The target is a fimbrial protein from Yersiniaceae, with the sequence: MTLKGGLRAPPPCTISDGGTLAIEFGDRVGINKVNGENYRQKVDYTIRCDSPGALPWEVVLMVKGTATAFDKTAVQTNKTDLGIRLYQNGASLLINSAIKVDPANPPRLEAVPVAKPGATLTEGAFSATATLQANYQ

The starting design is a 71-residue minibinder: QNKNLPDNDASLVLGLDYSWGDKDGDGRLKEEDFKEMEALIAKVSPREQKAMRKIAARKRKAYEAYKAAQQ

Backbone model:
């Protein structure tokens, strides 16, 4: 159990100045080439946290959004069988679960399209949205 | 101190891209594909819309250049 936030709230952290991070996977994503490896992209982001003073707060990072039904490490797109899997430092990143991070050395985030096993993907536009947040805990 | 505490989080836009059935042949956007993109853009917040419209504008520019080259 960490310190409780009893008498005062922890200071804020900010991701990329509260802006929008846009990740494109390409103009010609082949439905037969979506395998959880192809089209992998780096998510460039920054973390800035105000000083915690003397308190021993820890920083956590979380991707908030709708996870796919078939892969809880992937954000749901408009296509039922297509998700965007996230990795932190090469390891899977559960959607809606916080991980402990060092804001001075934040993890490398990556995104990659993934298909529901056994599904046949359809042609068409796709996108997903989520929120990237950091907080003291 | 961050100025927009409720908006300290970043929006993550993953995609506004196209999936194609061929094996990376010369699959090309059509006018109706841009309508599909606009429908996706309409479903997100204004901040995310701004980012998605920038992506869509780049794709439309490429599409118009392709059409012009075919004349």
């Amino acid at each position: 159990m960490t310190l409780k936030g009893g008498l005062r709230a922890p200071p804020p952290c900010t991701i990329s100045d509260g802006g929008t991070l846009a990740i494109e996977f390409g103009d010609r994503v082949g439905i037969n080439k979506v395998n959880g490896e192809n089209y992998r992209q780096k998510v460039d982001y920054t973390i800035r946290c105000d000083s915690p003073g003397a308190l021993p707060w820890e920083v956590v990072l979380m991707v908030k959004g709708t996870a796919t039904a078939f892969d809880k490490t992937a954000v749901q797109t408009n296509k039922t069988d297509l998700g965007i899997r996230l990795y932190q430092n090469g390891a899977s990143l559960l959607i809606n679960s916080a991980i402990k991070v060092d804001p001075a050395n934040p993890p490398r985030l990556e995104a990659v399209p993934v298909a529901k096993p056994g599904a046949t993907l359809t042609e068409g536009a796709f996108s997903a949205t989520a929120t990237l947040q950091a907080n003291y805990q | 101190q961050n100025k927009n505490l409720p908006d300290n989080d970043a929006s993550l836009v993953l995609g506004l891209d196209y999936s194609w059935g061929d094996k990376d042949g010369d699959g090309r956007l059509k006018e109706e594909d841009f309508k599909e993109m606009e429908a996706l853009i309409a479903k997100v917040s204004p901040r995310e819309q701004k980012a998605m419209r920038k992506i869509a504008a780049r794709k439309r520019k490429a599409y118009e250049a392709y059409k012009a080259a075919q004349q």

The site lies between target strands running roughly from Thr20 to Ile23 and from Gly124 to Asn135. The binder's first strand pairs with both, and its second continues past target Phe126 toward Val29 and Ile31. The binder's helices add contacts along the flanks, one of which carries the target's acidic Glu24 and Asp27. All structures and outcomes described here are computed predictions, and none rests on a measured affinity.

The first round, Ser11→Val + Val13→Ala, gives a predicted loss against the starting design, which remains the incumbent. Both first-strand positions keep their backbone hydrogen bonds, and binder Val11 rests against target Thr20 as serine does. Binder Ala13, however, no longer reaches target Ala22. Thinner packing may contribute, although the two substitutions cannot be separated.

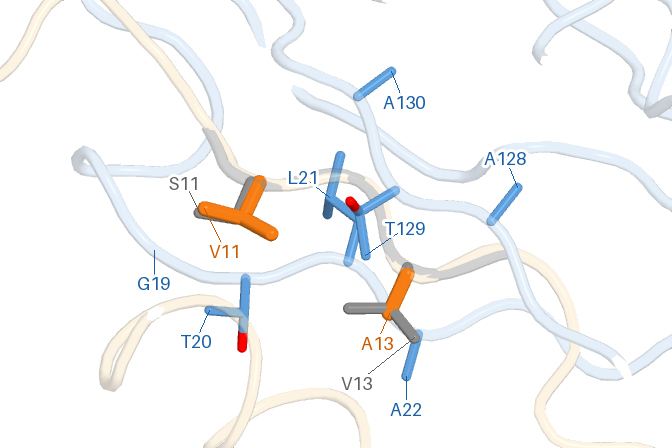
Binder Ser11→Val + Val13→Ala, with old side chains in gray, new ones in orange and target residues, including Thr20, Leu21 and Ala22, in blue. The close-ups each come from a single predicted structure, whose polar contacts are dashed; the description keeps to bonds found in a majority of the models.

In round 2, Ser19→Leu is predicted to improve binding. Serine, in the second strand, hydrogen-bonds to the backbone of target Thr122 and Gly124 and touches Phe126. Leucine gives up the side-chain hydrogen bonds, keeps the main-chain pairing with Gly124, and settles among target Val29, Ile31, Lys79, Leu82, Leu121 and Phe126. Filling this largely nonpolar pocket probably outweighs the polar bonds surrendered. The variant becomes the incumbent.

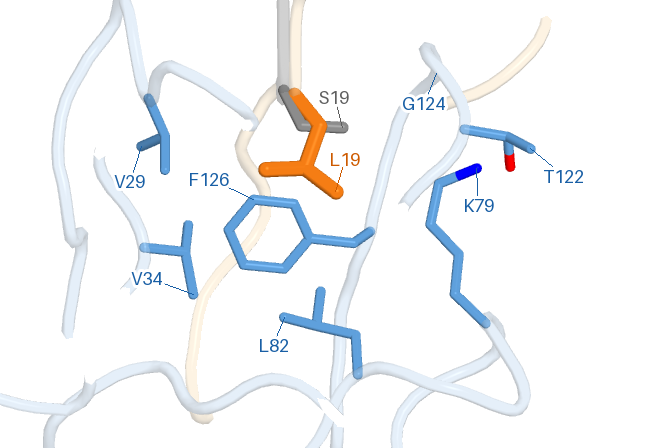
Binder Ser19→Leu with target Val29, Lys79, Leu82, Gly124 and Phe126.

Round 3 makes Leu14→Ala, and computed binding goes down. From the first strand, leucine contacts target Ile23, Val75, Ile84 and Ala128. Alanine retains the backbone pairing and lies near target Ile23, Phe25 and Ile84, but loses the packing against Val75 and Ala128. A methyl group presumably leaves this hydrophobic space underfilled, and Leu14 is kept.

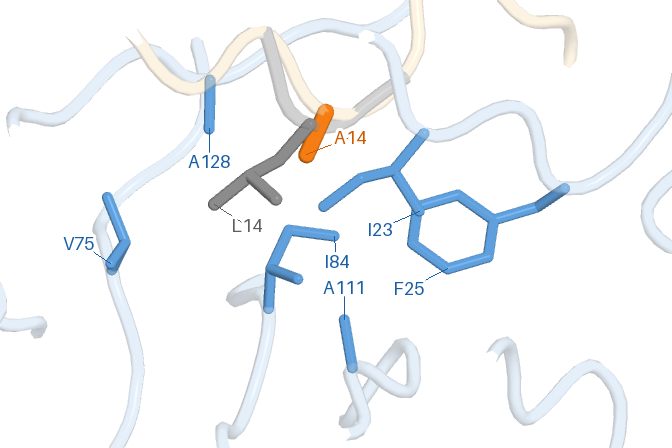
Binder Leu14→Ala among target Ile23, Phe25, Val75, Ile84 and Ala128.

With Leu5→Ser + Leu14→Val, round 4 leaves predicted binding about the same. Binder loop position 5 has no persistent target contact in either form. Valine at 14 loses target Val75, as alanine does, but still meets Ile23, Ile84 and Ala128 and adds Phe25. This suggests that a medium-sized aliphatic group can suffice without reaching Val75. The incumbent stands.

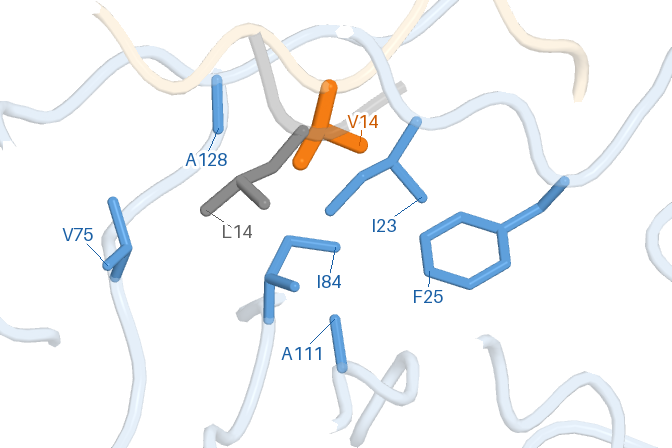
Binder Leu14→Val among target Ile23, Phe25, Val75, Ile84 and Ala128.

Round 5 introduces Glu36→Met, with no appreciable predicted change. In the first helix, glutamate's hydrogen bond to the backbone of target Ala125 gives way to methionine packing against the same residue. The polar and nonpolar contacts appear to be of similar worth, and the substitution is not adopted.

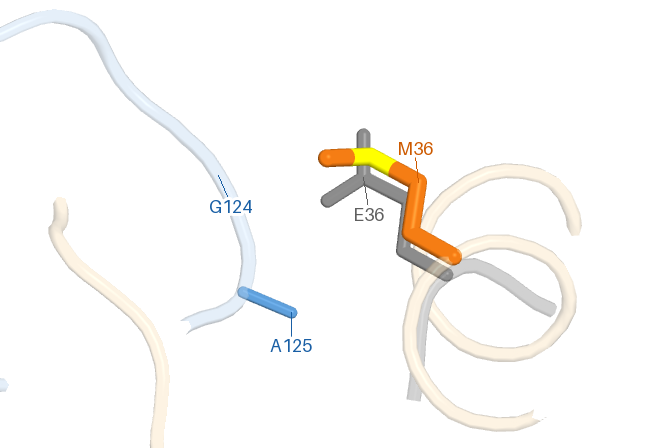
Binder Glu36→Met beside target Gly124 and Ala125.

Lys59→Thr, in round 6, is predicted to impair binding. The lysine extends from the second helix to form salt bridges with target Glu24 and Asp27, whereas the short, neutral threonine makes no lasting contact. Removing a positive charge beside this acidic loop is the likely cost, and the incumbent retains Lys59.

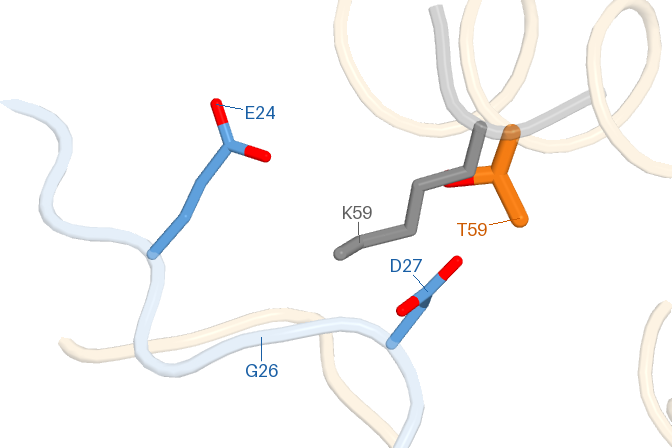
Binder Lys59→Thr with target Glu24, Gly26 and Asp27.

Round 7 combines Asp9→Glu + Trp20→Phe and yields a large predicted gain. In the first strand, Glu9 preserves the contacts with target Thr131 and Gln133 and adds a salt bridge to Lys64, plausibly because it is a methylene longer. In the loop after the second strand, Phe20 keeps the packing against target Arg28 and the backbone bonds to Val29 and Ile31, but sheds tryptophan's packing against Val29 and Gly30.

The binder's N-terminal loop also changes partners: its Asp7 takes over the backbone bond to target Ile15, while its Asn8 pairs with target Cys13 and Ala134. Neither substitution can be credited alone, and both join Leu19 in the new incumbent.

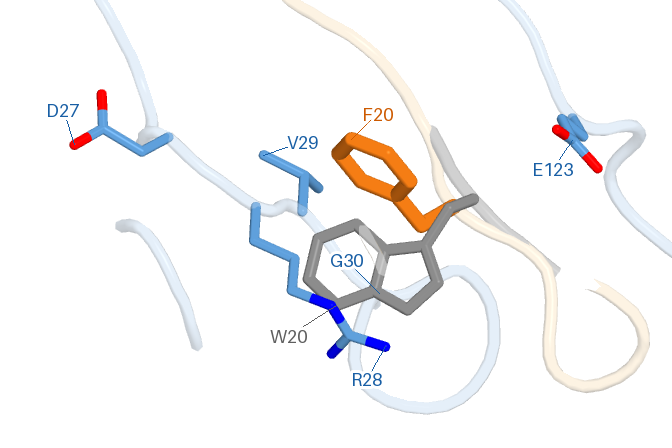
Binder Trp20→Phe with target Arg28, Val29 and Gly30.

In round 8, Ala10→Leu + Asp17→Asn leaves computed binding essentially level. Leucine in the first strand extends alanine's packing against target Ile15 and Leu21 to Ser16, Gly19, Thr20 and Leu132. Asparagine in the second replaces a close approach of like charges with a hydrogen bond to target Glu24. Both changes look chemically favorable, so these contacts do not explain the lack of a gain. Neither is carried forward.

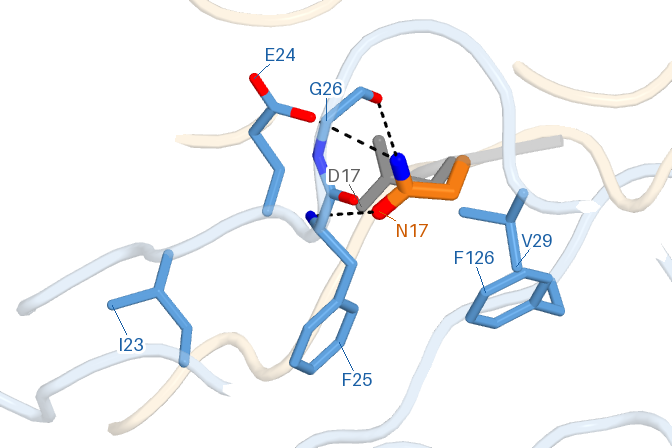
Binder Asp17→Asn with target Glu24, Phe25, Gly26, Val29 and Phe126.

Round 9 tests Asp22→Gln + Ile55→Lys, and the modelled interface deteriorates sharply. Binder Asp22, in a loop, hydrogen-bonds to target Asn32, which glutamine only grazes. On the second helix, lysine keeps isoleucine's contact with target Glu24 and adds Ala22 and a bond to the Ile23 backbone, but forms no salt bridge. Confining an unpaired charge could be costly, though the contacts leave the size of the loss unexplained. The pair is discarded.

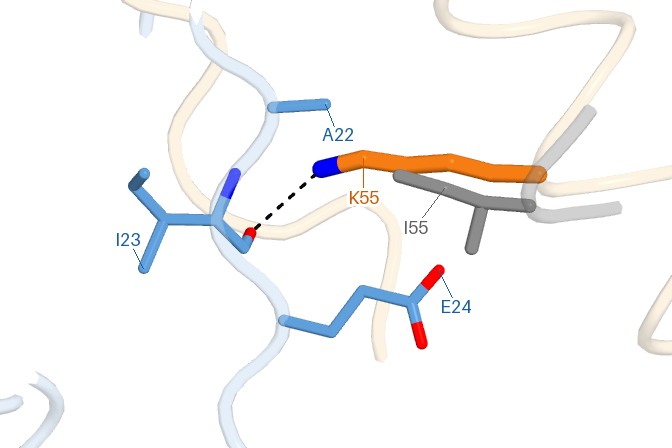
Binder Ile55→Lys beside target Ala22, Ile23 and Glu24.

Leu14→Ile + Arg47→Leu gives a predicted loss in round 10. Isoleucine still meets target Phe25, Ile84 and Ala128, but its differently branched side chain misses Ile23 and Val75. In the second helix, leucine cannot reproduce arginine's hydrogen bonds to the backbone of target Gly18 and Gly19, and only brushes the surface. Either change could be responsible, and the incumbent is unaltered.

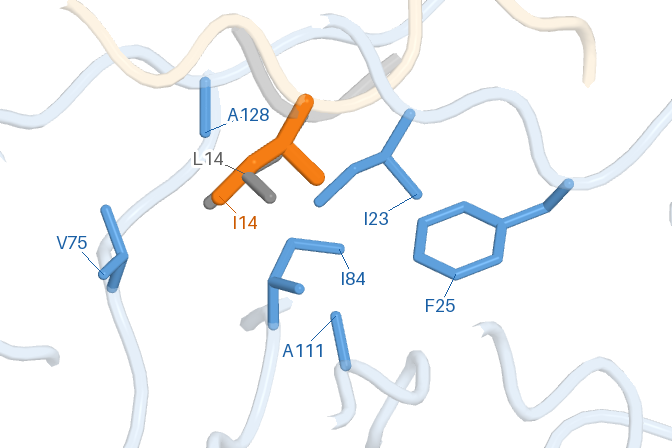
Binder Leu14→Ile among target Ile23, Phe25, Val75, Ile84 and Ala128.

Round 11 brings Leu40→Gly + Arg47→Ile, and computed binding goes down steeply. Glycine removes the first-helix side chain that lies against target Asn78, Ala125 and Phe126, and it is also a poor helix former. At binder position 47, the bonds to target Gly18 and Gly19 again disappear. Loosening the contacts of both helices at once may account for the severity, and neither substitution is kept.

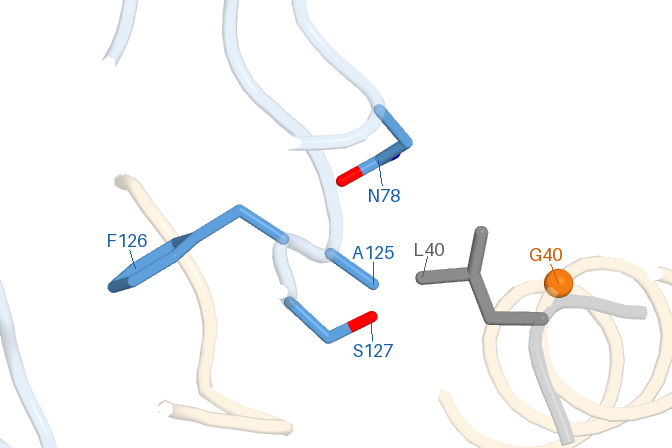
Binder Leu40→Gly with target Asn78, Ala125, Phe126 and Ser127.

In round 12, Gly15→Ile + Leu19→His produces a large predicted loss. Histidine abandons leucine's pocket and its pairing with target Gly124, instead touching target Arg28 and bonding to the Asp27 backbone. Between the binder's strands, isoleucine keeps glycine's backbone bond to target Ile23 and adds one to Phe25. A polar ring may suit the pocket poorly, but replacing a flexible glycine could also displace the second strand. The incumbent holds.

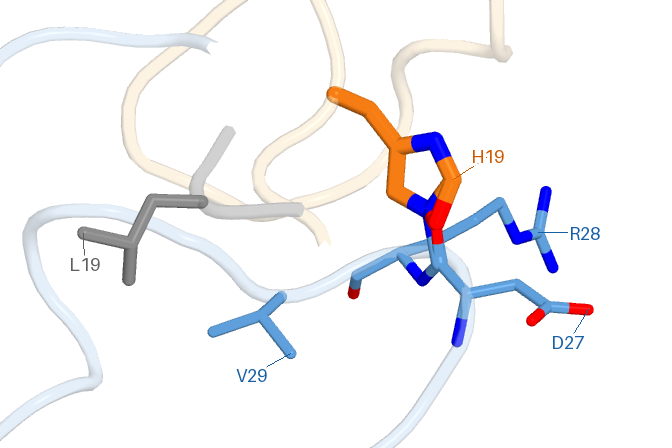
Binder Leu19→His, with the old binder laid onto the new pose, beside target Asp27, Arg28 and Val29.

Round 13, Ala10→Phe + Gly27→Gln, makes little difference to predicted binding. Phenylalanine keeps alanine's contacts with target Ile15 and Leu21 and spreads over Ser16, Gly18, Gly19 and Thr20. In the binder's loop, glutamine turns a glancing contact with target Arg28 into packing. As in round 8, a variant with more bulk at position 10 has no evident advantage, and it is set aside.

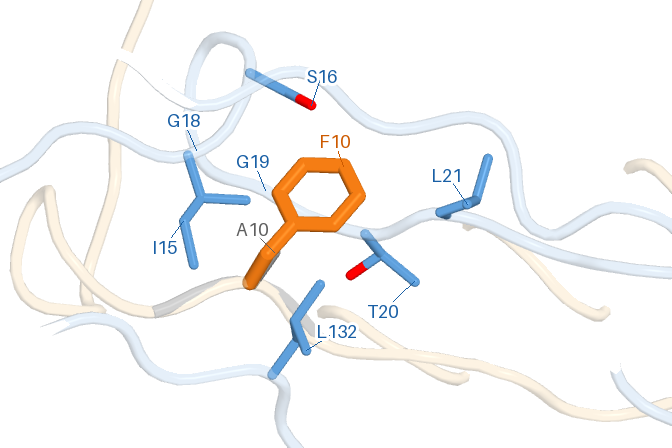
Binder Ala10→Phe with target Ile15, Ser16, Gly18, Gly19, Thr20 and Leu21.

Asp7→Pro follows in round 14 and is predicted to be roughly neutral. This binder loop position holds target Ile15 through a main-chain hydrogen bond, which survives the substitution. The side chain therefore seems to matter little, and Asp7 stays.

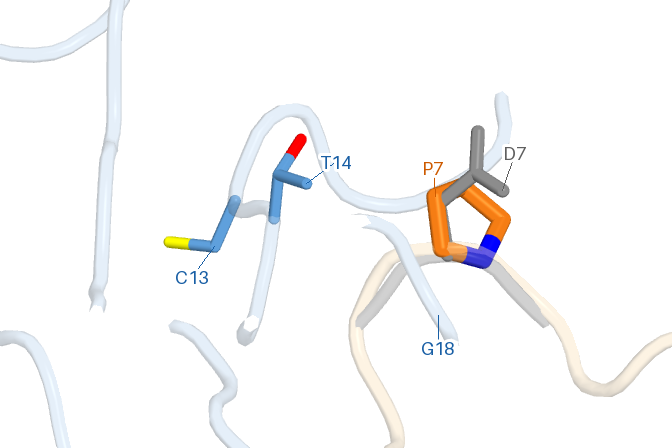
Binder Asp7→Pro near target Cys13, Thr14 and Gly18.

Round 15 makes Val13→Trp, which is predicted to impair binding severely. Tryptophan preserves valine's strand pairing and contact with target Ala22, and also reaches Thr20 and Thr129. Elsewhere, binder Arg47 loses its bond to target Gly19, and binder Asp22 its bond to target Asn32. The bulky indole may disturb how the rest of the binder sits, although its own contacts do not show why the loss is so large. Val13 is retained.

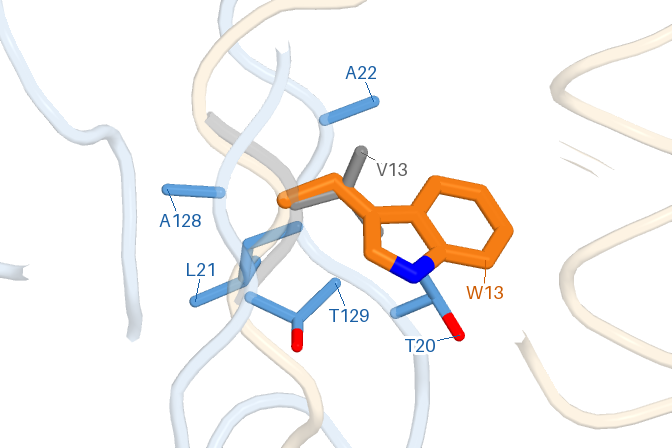
Binder Val13→Trp with target Thr20, Ala22 and Thr129.

With Asp7→Ile + Arg47→Lys in round 16, computed binding is about unchanged. Binder position 7 again keeps its backbone bond to target Ile15. Lysine reproduces arginine's bonds to the backbone of target Gly18 and Gly19, unlike the aliphatic residues tried there, suggesting that either long, basic donor can serve. The incumbent remains in place.

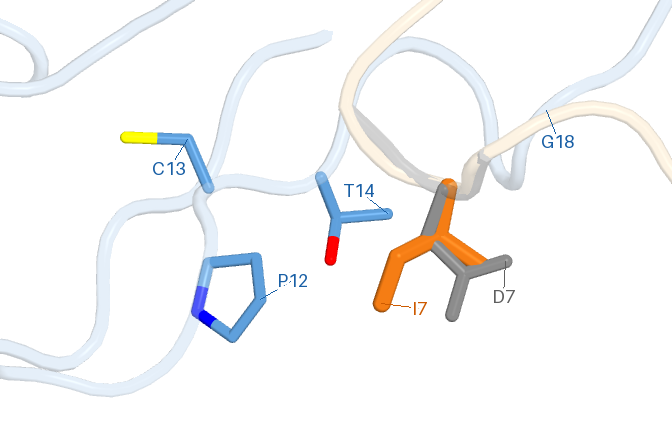
Binder Asp7→Ile near target Pro12, Cys13, Thr14 and Gly18.

Round 17 pairs Phe20→Tyr + Met52→Phe, and the modelled interface deteriorates. Tyrosine repeats the contacts of binder Phe20 with target Arg28, Val29 and Ile31, its hydroxyl finding no target partner. On the second helix, phenylalanine presses against target Ser127 and Thr129, which methionine scarcely reaches, while binder Val13 loses touch with target Ala22. The contacts offer no clear cause, and neither substitution is adopted.

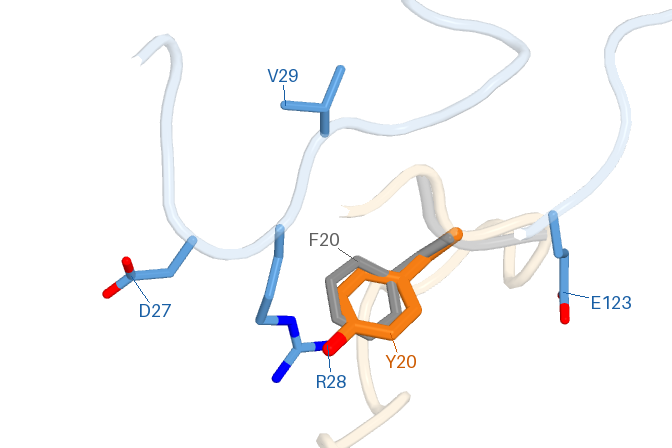
Binder Phe20→Tyr with target Asp27, Arg28, Val29 and Glu123.

The best design overall is the incumbent from round 7, carrying Asp9→Glu + Ser19→Leu + Trp20→Phe. It shows a large predicted gain over the start, and its interface is modelled with confidence.

Its sequence is: QNKNLPDNEASLVLGLDYLFGDKDGDGRLKEEDFKEMEALIAKVSPREQKAMRKIAARKRKAYEAYKAAQQ

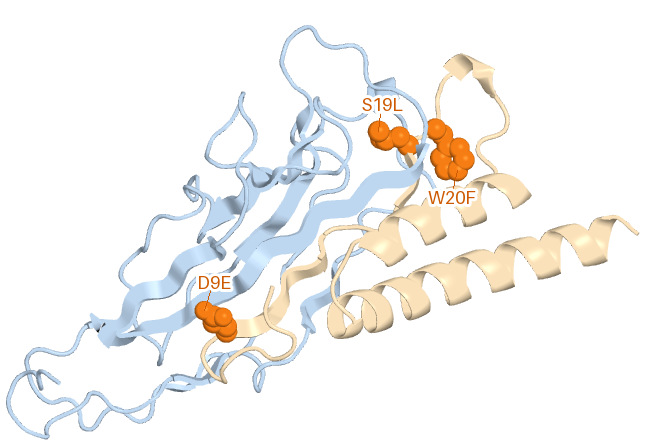
The whole final complex, with the target in pale blue, the binder in pale orange and the side chains that differ from the start as orange spheres.

For this target, the predictions favor a binder that pairs its backbone with the target from about position 7 to position 20 and places aliphatic side chains in the nonpolar pockets along the way. The clearest case is leucine at binder position 19, against target Val29, Ile31, Leu121 and Phe126. Binder position 14 suits leucine, with valine apparently tolerated, and position 13 does best with valine among the residues tried. Binder Glu9, within reach of target Lys64, and binder Phe20 are favored as a pair. On the binder's helices, the predictions support lysine at 59 near the acidic target loop and, from paired substitutions only, a long basic residue at 47 and nonpolar residues at 40 and 55. Binder positions 7, 10 and 36 accept the alternatives tried without evident benefit.

The predictions disfavor alanine at binder position 14, tryptophan at 13 and threonine at 59. Histidine at 19, isoleucine at 15, glycine at 40, lysine at 55, glutamine at 22 and aliphatic residues at 47 also warrant caution, although each appears only alongside another substitution. Added contact alone is a poor guide to modelled binding, which seems to depend more on matching each side chain's size and polarity to its surroundings while preserving the strand pairing.